# Designing a minibinder for a Wohlfahrtiimonas tail fiber assembly protein

The target is a tail fiber assembly protein from Wohlfahrtiimonas, or possibly one domain of it.

Target sequence: MKTKHFKDKNNNLFGIIIHKENAETWESEIQEDWTEITIEEARDIANPPLTQEELDAQKEAENQAFLASETRRTNDAITVLDDAIEFELATNEEMVQHKELRKYRLMLSRVPNQETWLLNPVWPICPEFFKPKE

Starting binder sequence: SDPDFDPEEYRAYLDLFYGDPADMSPAELRRALAEYRRARRAGRWPYTQEELAEFRAMRRRRAQ

Folding the sequences together gives this model.
Amino acid sequence: MKTKHFKDKNNNLFGIIIHKENAETWESEIQEDWTEITIEEARDIANPPLTQEELDAQKEAENQAFLASETRRTNDAITVLDDAIEFELATNEEMVQHKELRKYRLMLSRVPNQETWLLNPVWPICPEFFKPKE
Amino acid sequence: SDPDFDPEEYRAYLDLFYGDPADMSPAELRRALAEYRRARRAGRWPYTQEELAEFRAMRRRRAQ
Repeated sequence: MKTKHFKDKNNNLFGIIIHKENAETWESEIQEDWTEITIEEARDIANPPLTQEELDAQKEAENQAFLASETRRTNDAITVLDDAIEFELATNEEMVQHKELRKYRLMLSRVPNQETWLLNPVWPICPEFFKPKE
Repeated sequence: SDPDFDPEEYRAYLDLFYGDPADMSPAELRRALAEYRRARRAGRWPYTQEELAEFRAMRRRRAQ
């Protein structure tokens, strides 16, 4: 069986599901102000594409969330290394990592100062040892 | 028998209003199926712009 799709003047959406029990009567359900439309048109009414403004807002929100998350992750790592250094437990490798993370944190803090922020930021390079595991 | 269910028709119904069933909660799946069966028995479904906006909002919350 097949569904016929319609819209009214207010872009409300209607379907008539045609089956054995309404095969001879389904046309009587069509209202005077309805226009028959394709399934593709019905999809566009039900799910209009995002505008450029909406797409940009999504990207801006993603960039803000990434900055917040990466700053928090970096701060947490630095705090552990601060403790290791304070108690004289840091290895030579950890001393190097601590310096690299503090530089990364500084560069992250400057991302909102970029002219291209919030939509098109340029991210600092994450230190290799600090890249997330896959 | 089950004359109140057509898999392709139901999938088209979901595509219009609920989205991918893999992304739907069990409660959403139960609601969608009940609504579809009701619409199939009635031979029609009507949705206002307000109701369409509610479907869109539901799908967008899932995409976050």

All structures and binding outcomes described here come from computer predictions, and none has been measured.

## The second helix and the binder's strand

What happens when the binder's alanine 39 is changed to leucine? Ala39 sits in the second helix and only grazes the target's Ile17. The change is strongly disfavored by the calculation, and the starting design stays. The model cannot place the altered binder with confidence, so there are no new contacts to interpret. One possibility is that leucine needs more room than this spot offers.

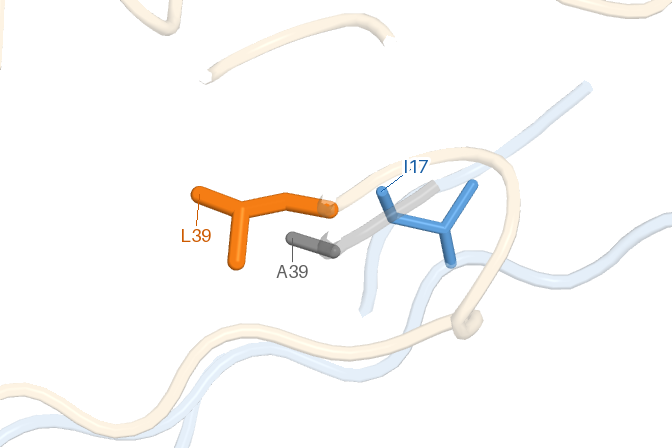
Alanine 39 to leucine near the target's Ile17, with the old side chain in gray, the new one in orange and target residues in blue. Each close-up shows one of several predicted models, with close polar atoms joined by dashes; the text counts only contacts that most of the models share.

How does the binder fare with arginine 40 changed to valine? Arg40, in the same helix, lies against the target's Ile17, and its backbone hydrogen-bonds to His19. This design is expected to be a stronger binder and becomes the best design so far. Valine keeps the backbone bond and gives up the Ile17 contact. Elsewhere, the binder's Asp6 and Glu9 settle against the target's Met1, and Glu9 also meets Lys2. Removing a positive charge may help these acidic residues approach the start of the target chain.

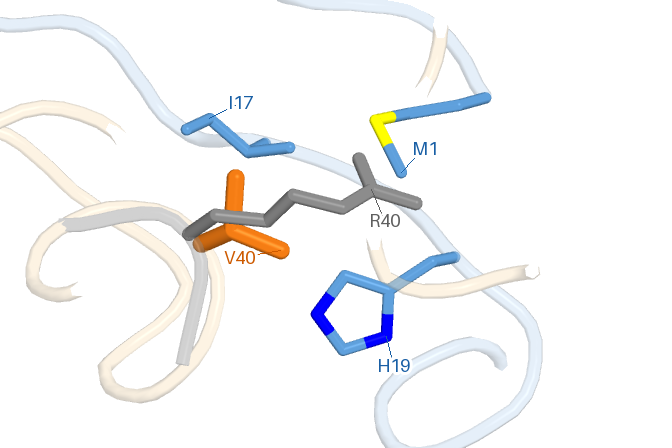
Arginine 40 to valine, with the target's Met1, Ile17 and His19.

With Val40 in place, what follows from changing proline 46 to histidine? Pro46 lies in the binder's strand and rests against the target's Phe14. The change is predicted to boost binding, and the best design so far now carries both Val40 and His46. Histidine also rests against Phe14, while a salt bridge between the binder's Arg60 and the target's Glu54 disappears. The contacts do not explain the gain, though histidine may suit a strand better than rigid proline, or offer Phe14 a better ring partner.

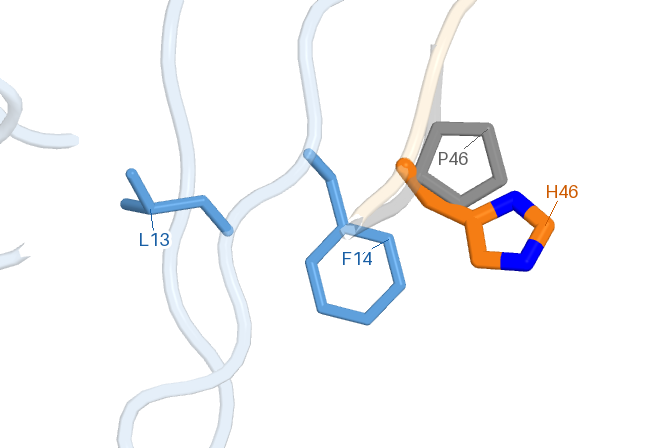
Proline 46 to histidine, with the target's Leu13 and Phe14.

## The third helix and nearby positions

What is the effect of changing the binder's arginine 60 to asparagine? Arg60, late in the third helix, brushes the target's Leu50. The calculation has no clear preference, so arginine stays. Asparagine finds no lasting partner on the target. The binder's Arg59 gains a hydrogen bond to the backbone of the target's Ala46, while Arg56 loses one to the backbone of Ile45. Position 60 seems too peripheral to matter much.

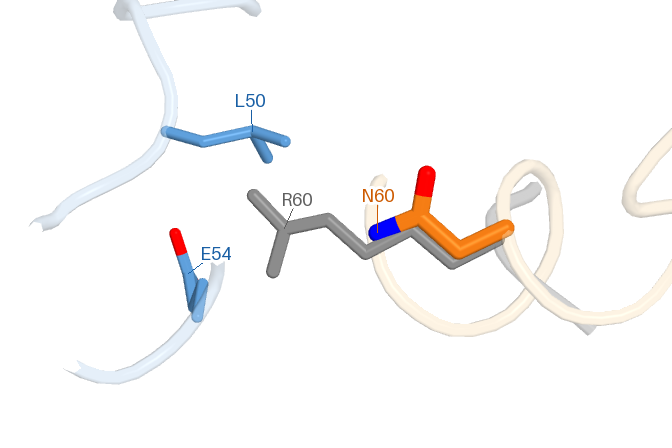
Arginine 60 to asparagine, with the target's Leu50 and Glu54.

How does the design respond to changing tyrosine 47 to glutamine? Tyr47 belongs to the binder's strand, where its backbone hydrogen-bonds to that of the target's Leu13. Predicted binding is about the same, and tyrosine is retained. Glutamine preserves the backbone pairing, although the binder's Phe17 loses touch with the target's Ala46. An aromatic ring is apparently not required here.

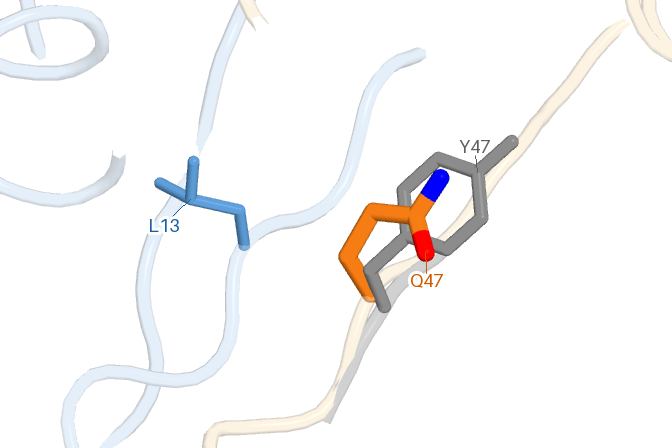
Tyrosine 47 to glutamine, with the target's Leu13.

What comes of changing the binder's arginine 59 to leucine? From the third helix, Arg59 hydrogen-bonds to the target's Asn47. The design is expected to bind about as well as the best design so far, and is not adopted. Leucine's nonpolar side chain cannot form that bond and only skims Asn47. The bond probably adds little, as is common where water can compete for both partners.

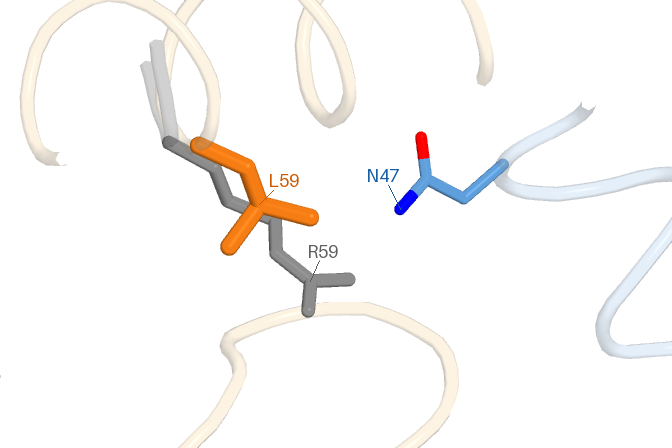
Arginine 59 to leucine, with the target's Asn47.

And if the binder's arginine 56 is changed to glutamine? Arg56, also in the third helix, hydrogen-bonds to the backbone of the target's Ile45 and Ala46 and leans on Pro48. The change is neither favored nor disfavored, so Arg56 remains. Glutamine keeps the bond to Ala46 and lies against Ala46 and Pro48, but loses the bond to Ile45. A neutral hydrogen-bond donor seems sufficient at the end of this target helix.

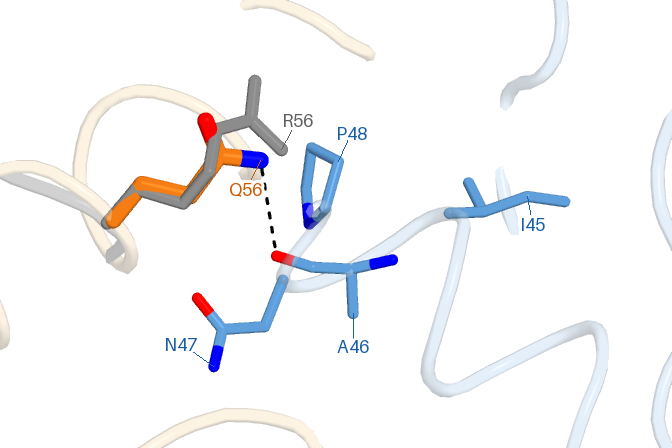
Arginine 56 to glutamine, with the target's Ile45, Ala46, Asn47 and Pro48.

## Around the first helix and the start of the target chain

What does changing the binder's aspartate 15 to threonine do? Asp15, in the first helix, has only a glancing contact with the target's Asn47. No clear shift in binding is predicted, and aspartate stays. Threonine makes an equally faint contact with the target's Arg43, suggesting that neither side chain does much at the interface.

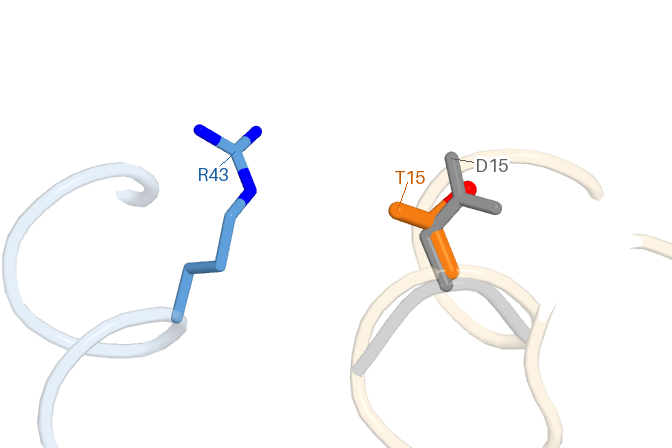
Aspartate 15 to threonine, with the target's Arg43.

What happens when the binder's valine 40 is changed to tyrosine? In the best design so far, Val40 touches the target's Met1 and hydrogen-bonds to His19 through its backbone. The calculation rates both designs about equally, and valine is kept. Tyrosine retains these interactions and spreads across Ile17 and His19. The binder's Tyr36 also reaches Ile17, while Glu9 leaves Met1. There appears to be room for a large ring, but the added contact brings no net predicted benefit.

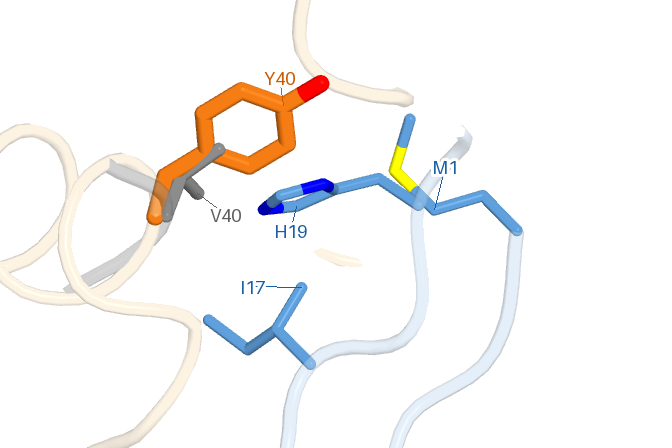
Valine 40 to tyrosine, with the target's Met1, Ile17 and His19.

How does changing the binder's aspartate 4 to histidine turn out? Asp4, in the loop before the first helix, lightly brushes the target's Met1 and Lys20. Expected binding hardly moves, and the change is not carried forward. Histidine forms a hydrogen bond to the target's Glu21, but a bond from a potentially mobile loop may be worth little.

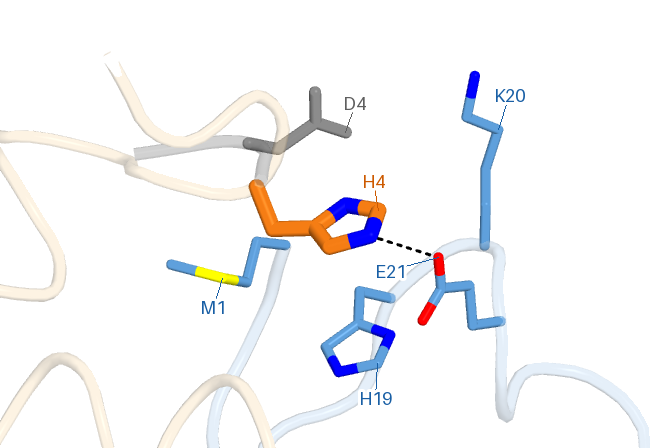
Aspartate 4 to histidine, with the target's Met1, His19, Lys20 and Glu21.

What about changing the binder's valine 40 to threonine? Val40 contacts the target's Met1 with its side chain and His19 with its backbone. The design is expected to be neither a stronger nor a weaker binder, so valine remains. Threonine, similar in shape but bearing a hydroxyl, reproduces both interactions. The site does not seem to demand a purely nonpolar residue.

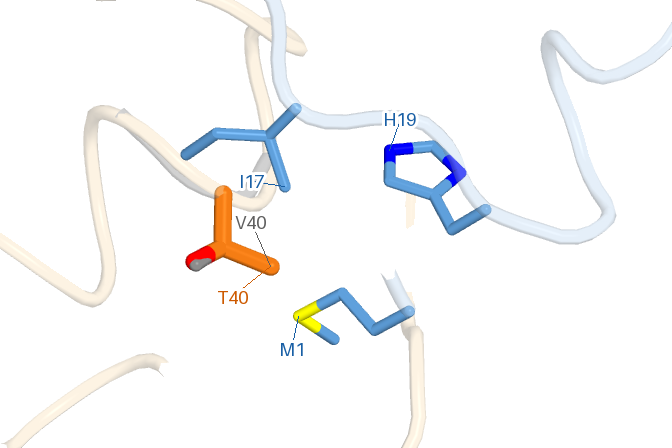
Valine 40 to threonine, with the target's Met1, Ile17 and His19.

What results from changing the binder's aspartate 4 to asparagine? Asp4 is only loosely in touch with the target's Met1 and Lys20. Binding is predicted to stay much as it is, and aspartate is kept. Asparagine comes to rest against the target's His19. Together with the histidine design, this suggests that neither the negative charge nor the exact partner matters much here.

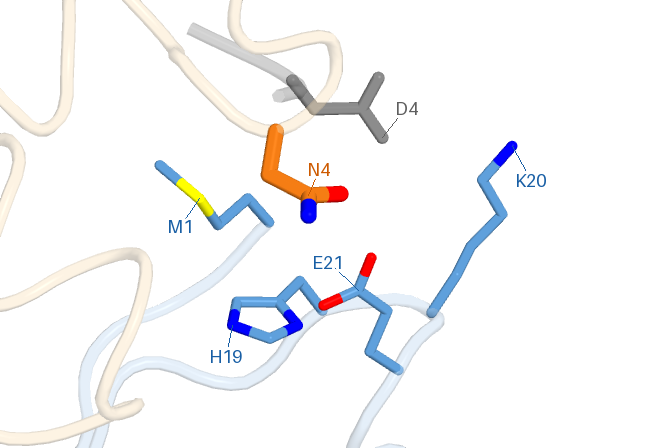
Aspartate 4 to asparagine, with the target's Met1, His19, Lys20 and Glu21.

## The surface around the target's Leu13

How does the binder fare with leucine 52 changed to tyrosine? Leu52 projects from the third helix and nestles against the target's Leu13 and Ala46. The change is predicted to diminish binding sharply and is rejected. Tyrosine still touches Leu13 and hydrogen-bonds to its backbone, but no longer contacts Ala46. The binder's Tyr47 loses its backbone pairing with Leu13, and its Gln49 loses both its snug contact with the target's Asn11 and its backbone bond to Asn12. The larger side chain probably pries this region apart, with its hydroxyl perhaps competing for the Leu13 backbone.

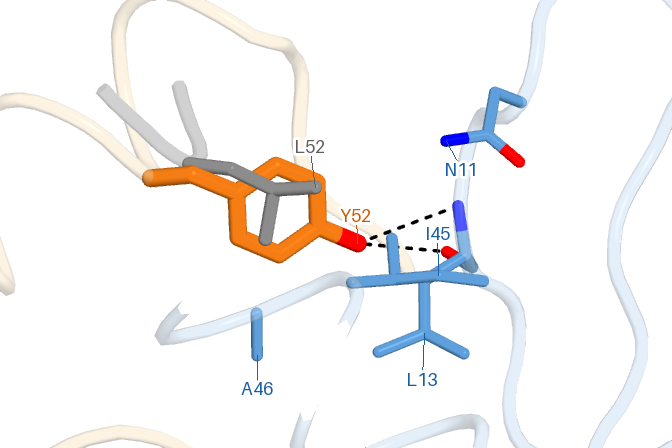
Leucine 52 to tyrosine, with the target's Asn11, Leu13, Ile45 and Ala46.

What follows from changing the binder's tyrosine 47 to threonine? Tyr47 pairs backbone to backbone with the target's Leu13. This design is expected to be a weaker binder, so tyrosine stays. The pairing survives and the binder's Leu16 gains contact with the target's Ile39, but the binder's Phe17 pulls away from both Leu13 and Ala46. Glutamine at position 47 cost only the Ala46 contact. Short, branched threonine may therefore support the neighboring nonpolar cluster less well than either longer side chain.

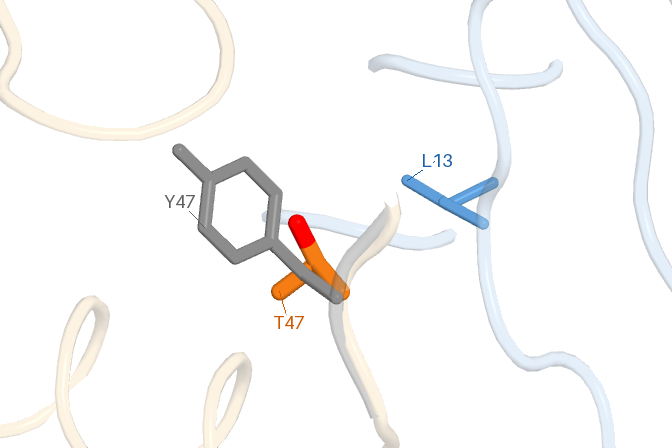
Tyrosine 47 to threonine, with the target's Leu13.

## Near the target's Met1 and Asn11

What is the effect of changing the binder's phenylalanine 5 to tryptophan? Phe5, in the opening loop, just reaches the target's Met1. The calculation favors neither design, and phenylalanine is retained. Tryptophan's contact with Met1 is just as faint, so its larger ring apparently finds no useful target surface to cover.

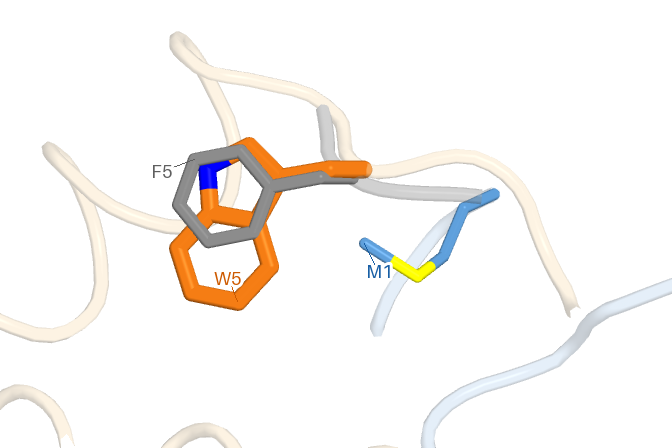
Phenylalanine 5 to tryptophan, with the target's Met1.

What happens when the binder's valine 40 is changed to alanine? Val40 rests against the target's Met1, with its backbone bonded to His19. Predicted binding is essentially unchanged, and valine stays. Alanine loses the Met1 contact but keeps the backbone bond. Since alanine, threonine and tyrosine all do about as well as valine, the earlier gain probably came from removing arginine, perhaps specifically its charge.

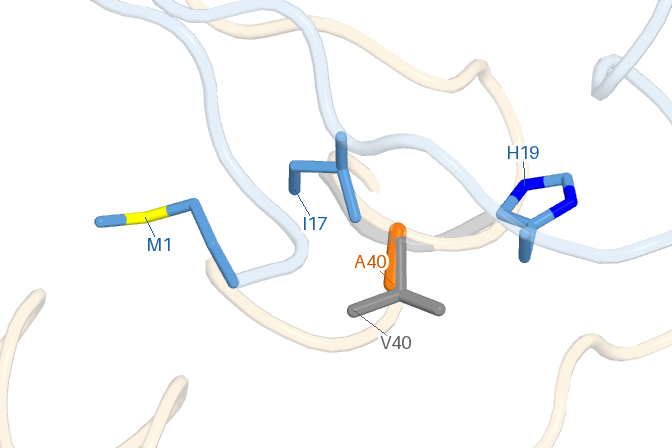
Valine 40 to alanine, with the target's Met1, Ile17 and His19.

How does the design respond to changing the binder's glutamine 49 to methionine? Gln49, early in the third helix, lies against the target's Asn11 and hydrogen-bonds to that residue's backbone, while its own backbone bonds to Asn12. The design is expected to bind comparably, and is not adopted. Methionine keeps the Asn11 contact and the bond to Asn12 but loses the side-chain hydrogen bond. The binder's Arg56 also loses its bond to the target's Ile45. Shape and backbone placement seem to count for more than polarity at position 49.

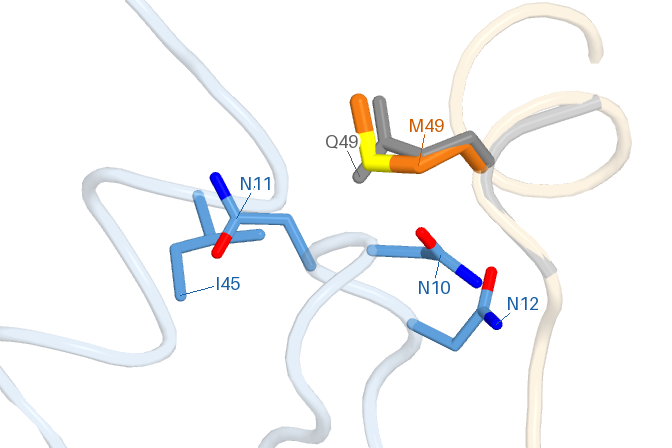
Glutamine 49 to methionine, with the target's Asn10, Asn11, Asn12 and Ile45.

## What the target wants from a binder

The best design overall carries two changes, arginine 40 to valine and proline 46 to histidine. It is expected to be a much stronger binder than the starting design, and its interface is modelled with confidence.

Final binder sequence: SDPDFDPEEYRAYLDLFYGDPADMSPAELRRALAEYRRAVRAGRWHYTQEELAEFRAMRRRRAQ

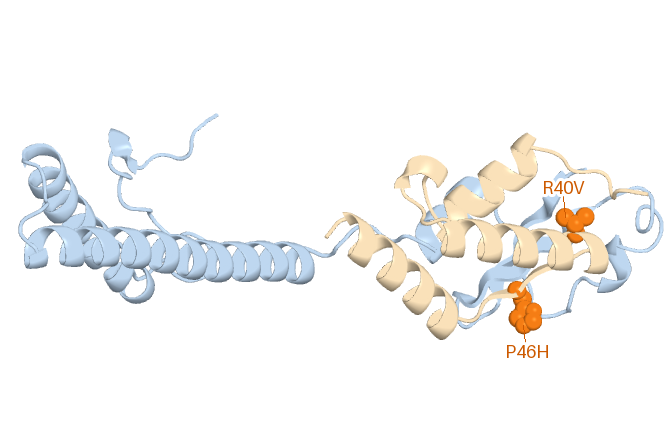
The final complex, with the target in pale blue, the binder in pale orange and the side chains that differ from the start as orange spheres.

The predictions favor a binder that pairs with the target's strand: Gly43 with the target's Ile17, Trp45 with Gly15, and Tyr47 with Leu13. The binder's Trp45 also covers the target's His5, Leu13, Phe14, Gly15 and Ile17, and its Arg44 forms a salt bridge with Glu29. Neither was varied, so their importance is inferred from structure alone. Histidine is preferred to proline at binder position 46, and tyrosine or glutamine to threonine at 47.

Beside the strand, the modelled interface rests on nonpolar side chains. The binder's Phe17 and Leu52 meet the target's Leu13 and Ala46, and its Leu16 meets Ala42 and Arg43. The largest predicted losses come from enlarging the binder's Leu52 to tyrosine or Ala39 to leucine, which argues for keeping a compact aliphatic residue at 52 and a small one at 39.

At binder position 40, the predictions favor an uncharged residue, small or large, over arginine, with the backbone bonded to the target's His19 and the binder's Asp6 and Glu9 lying against the start of the target chain. Binder positions 4, 5, 15, 49, 56, 59 and 60 tolerate the changes tried. New contacts at the edges bring no clear predicted gain, so the calculation favors preserving the strand pairing and the close nonpolar fit beside it.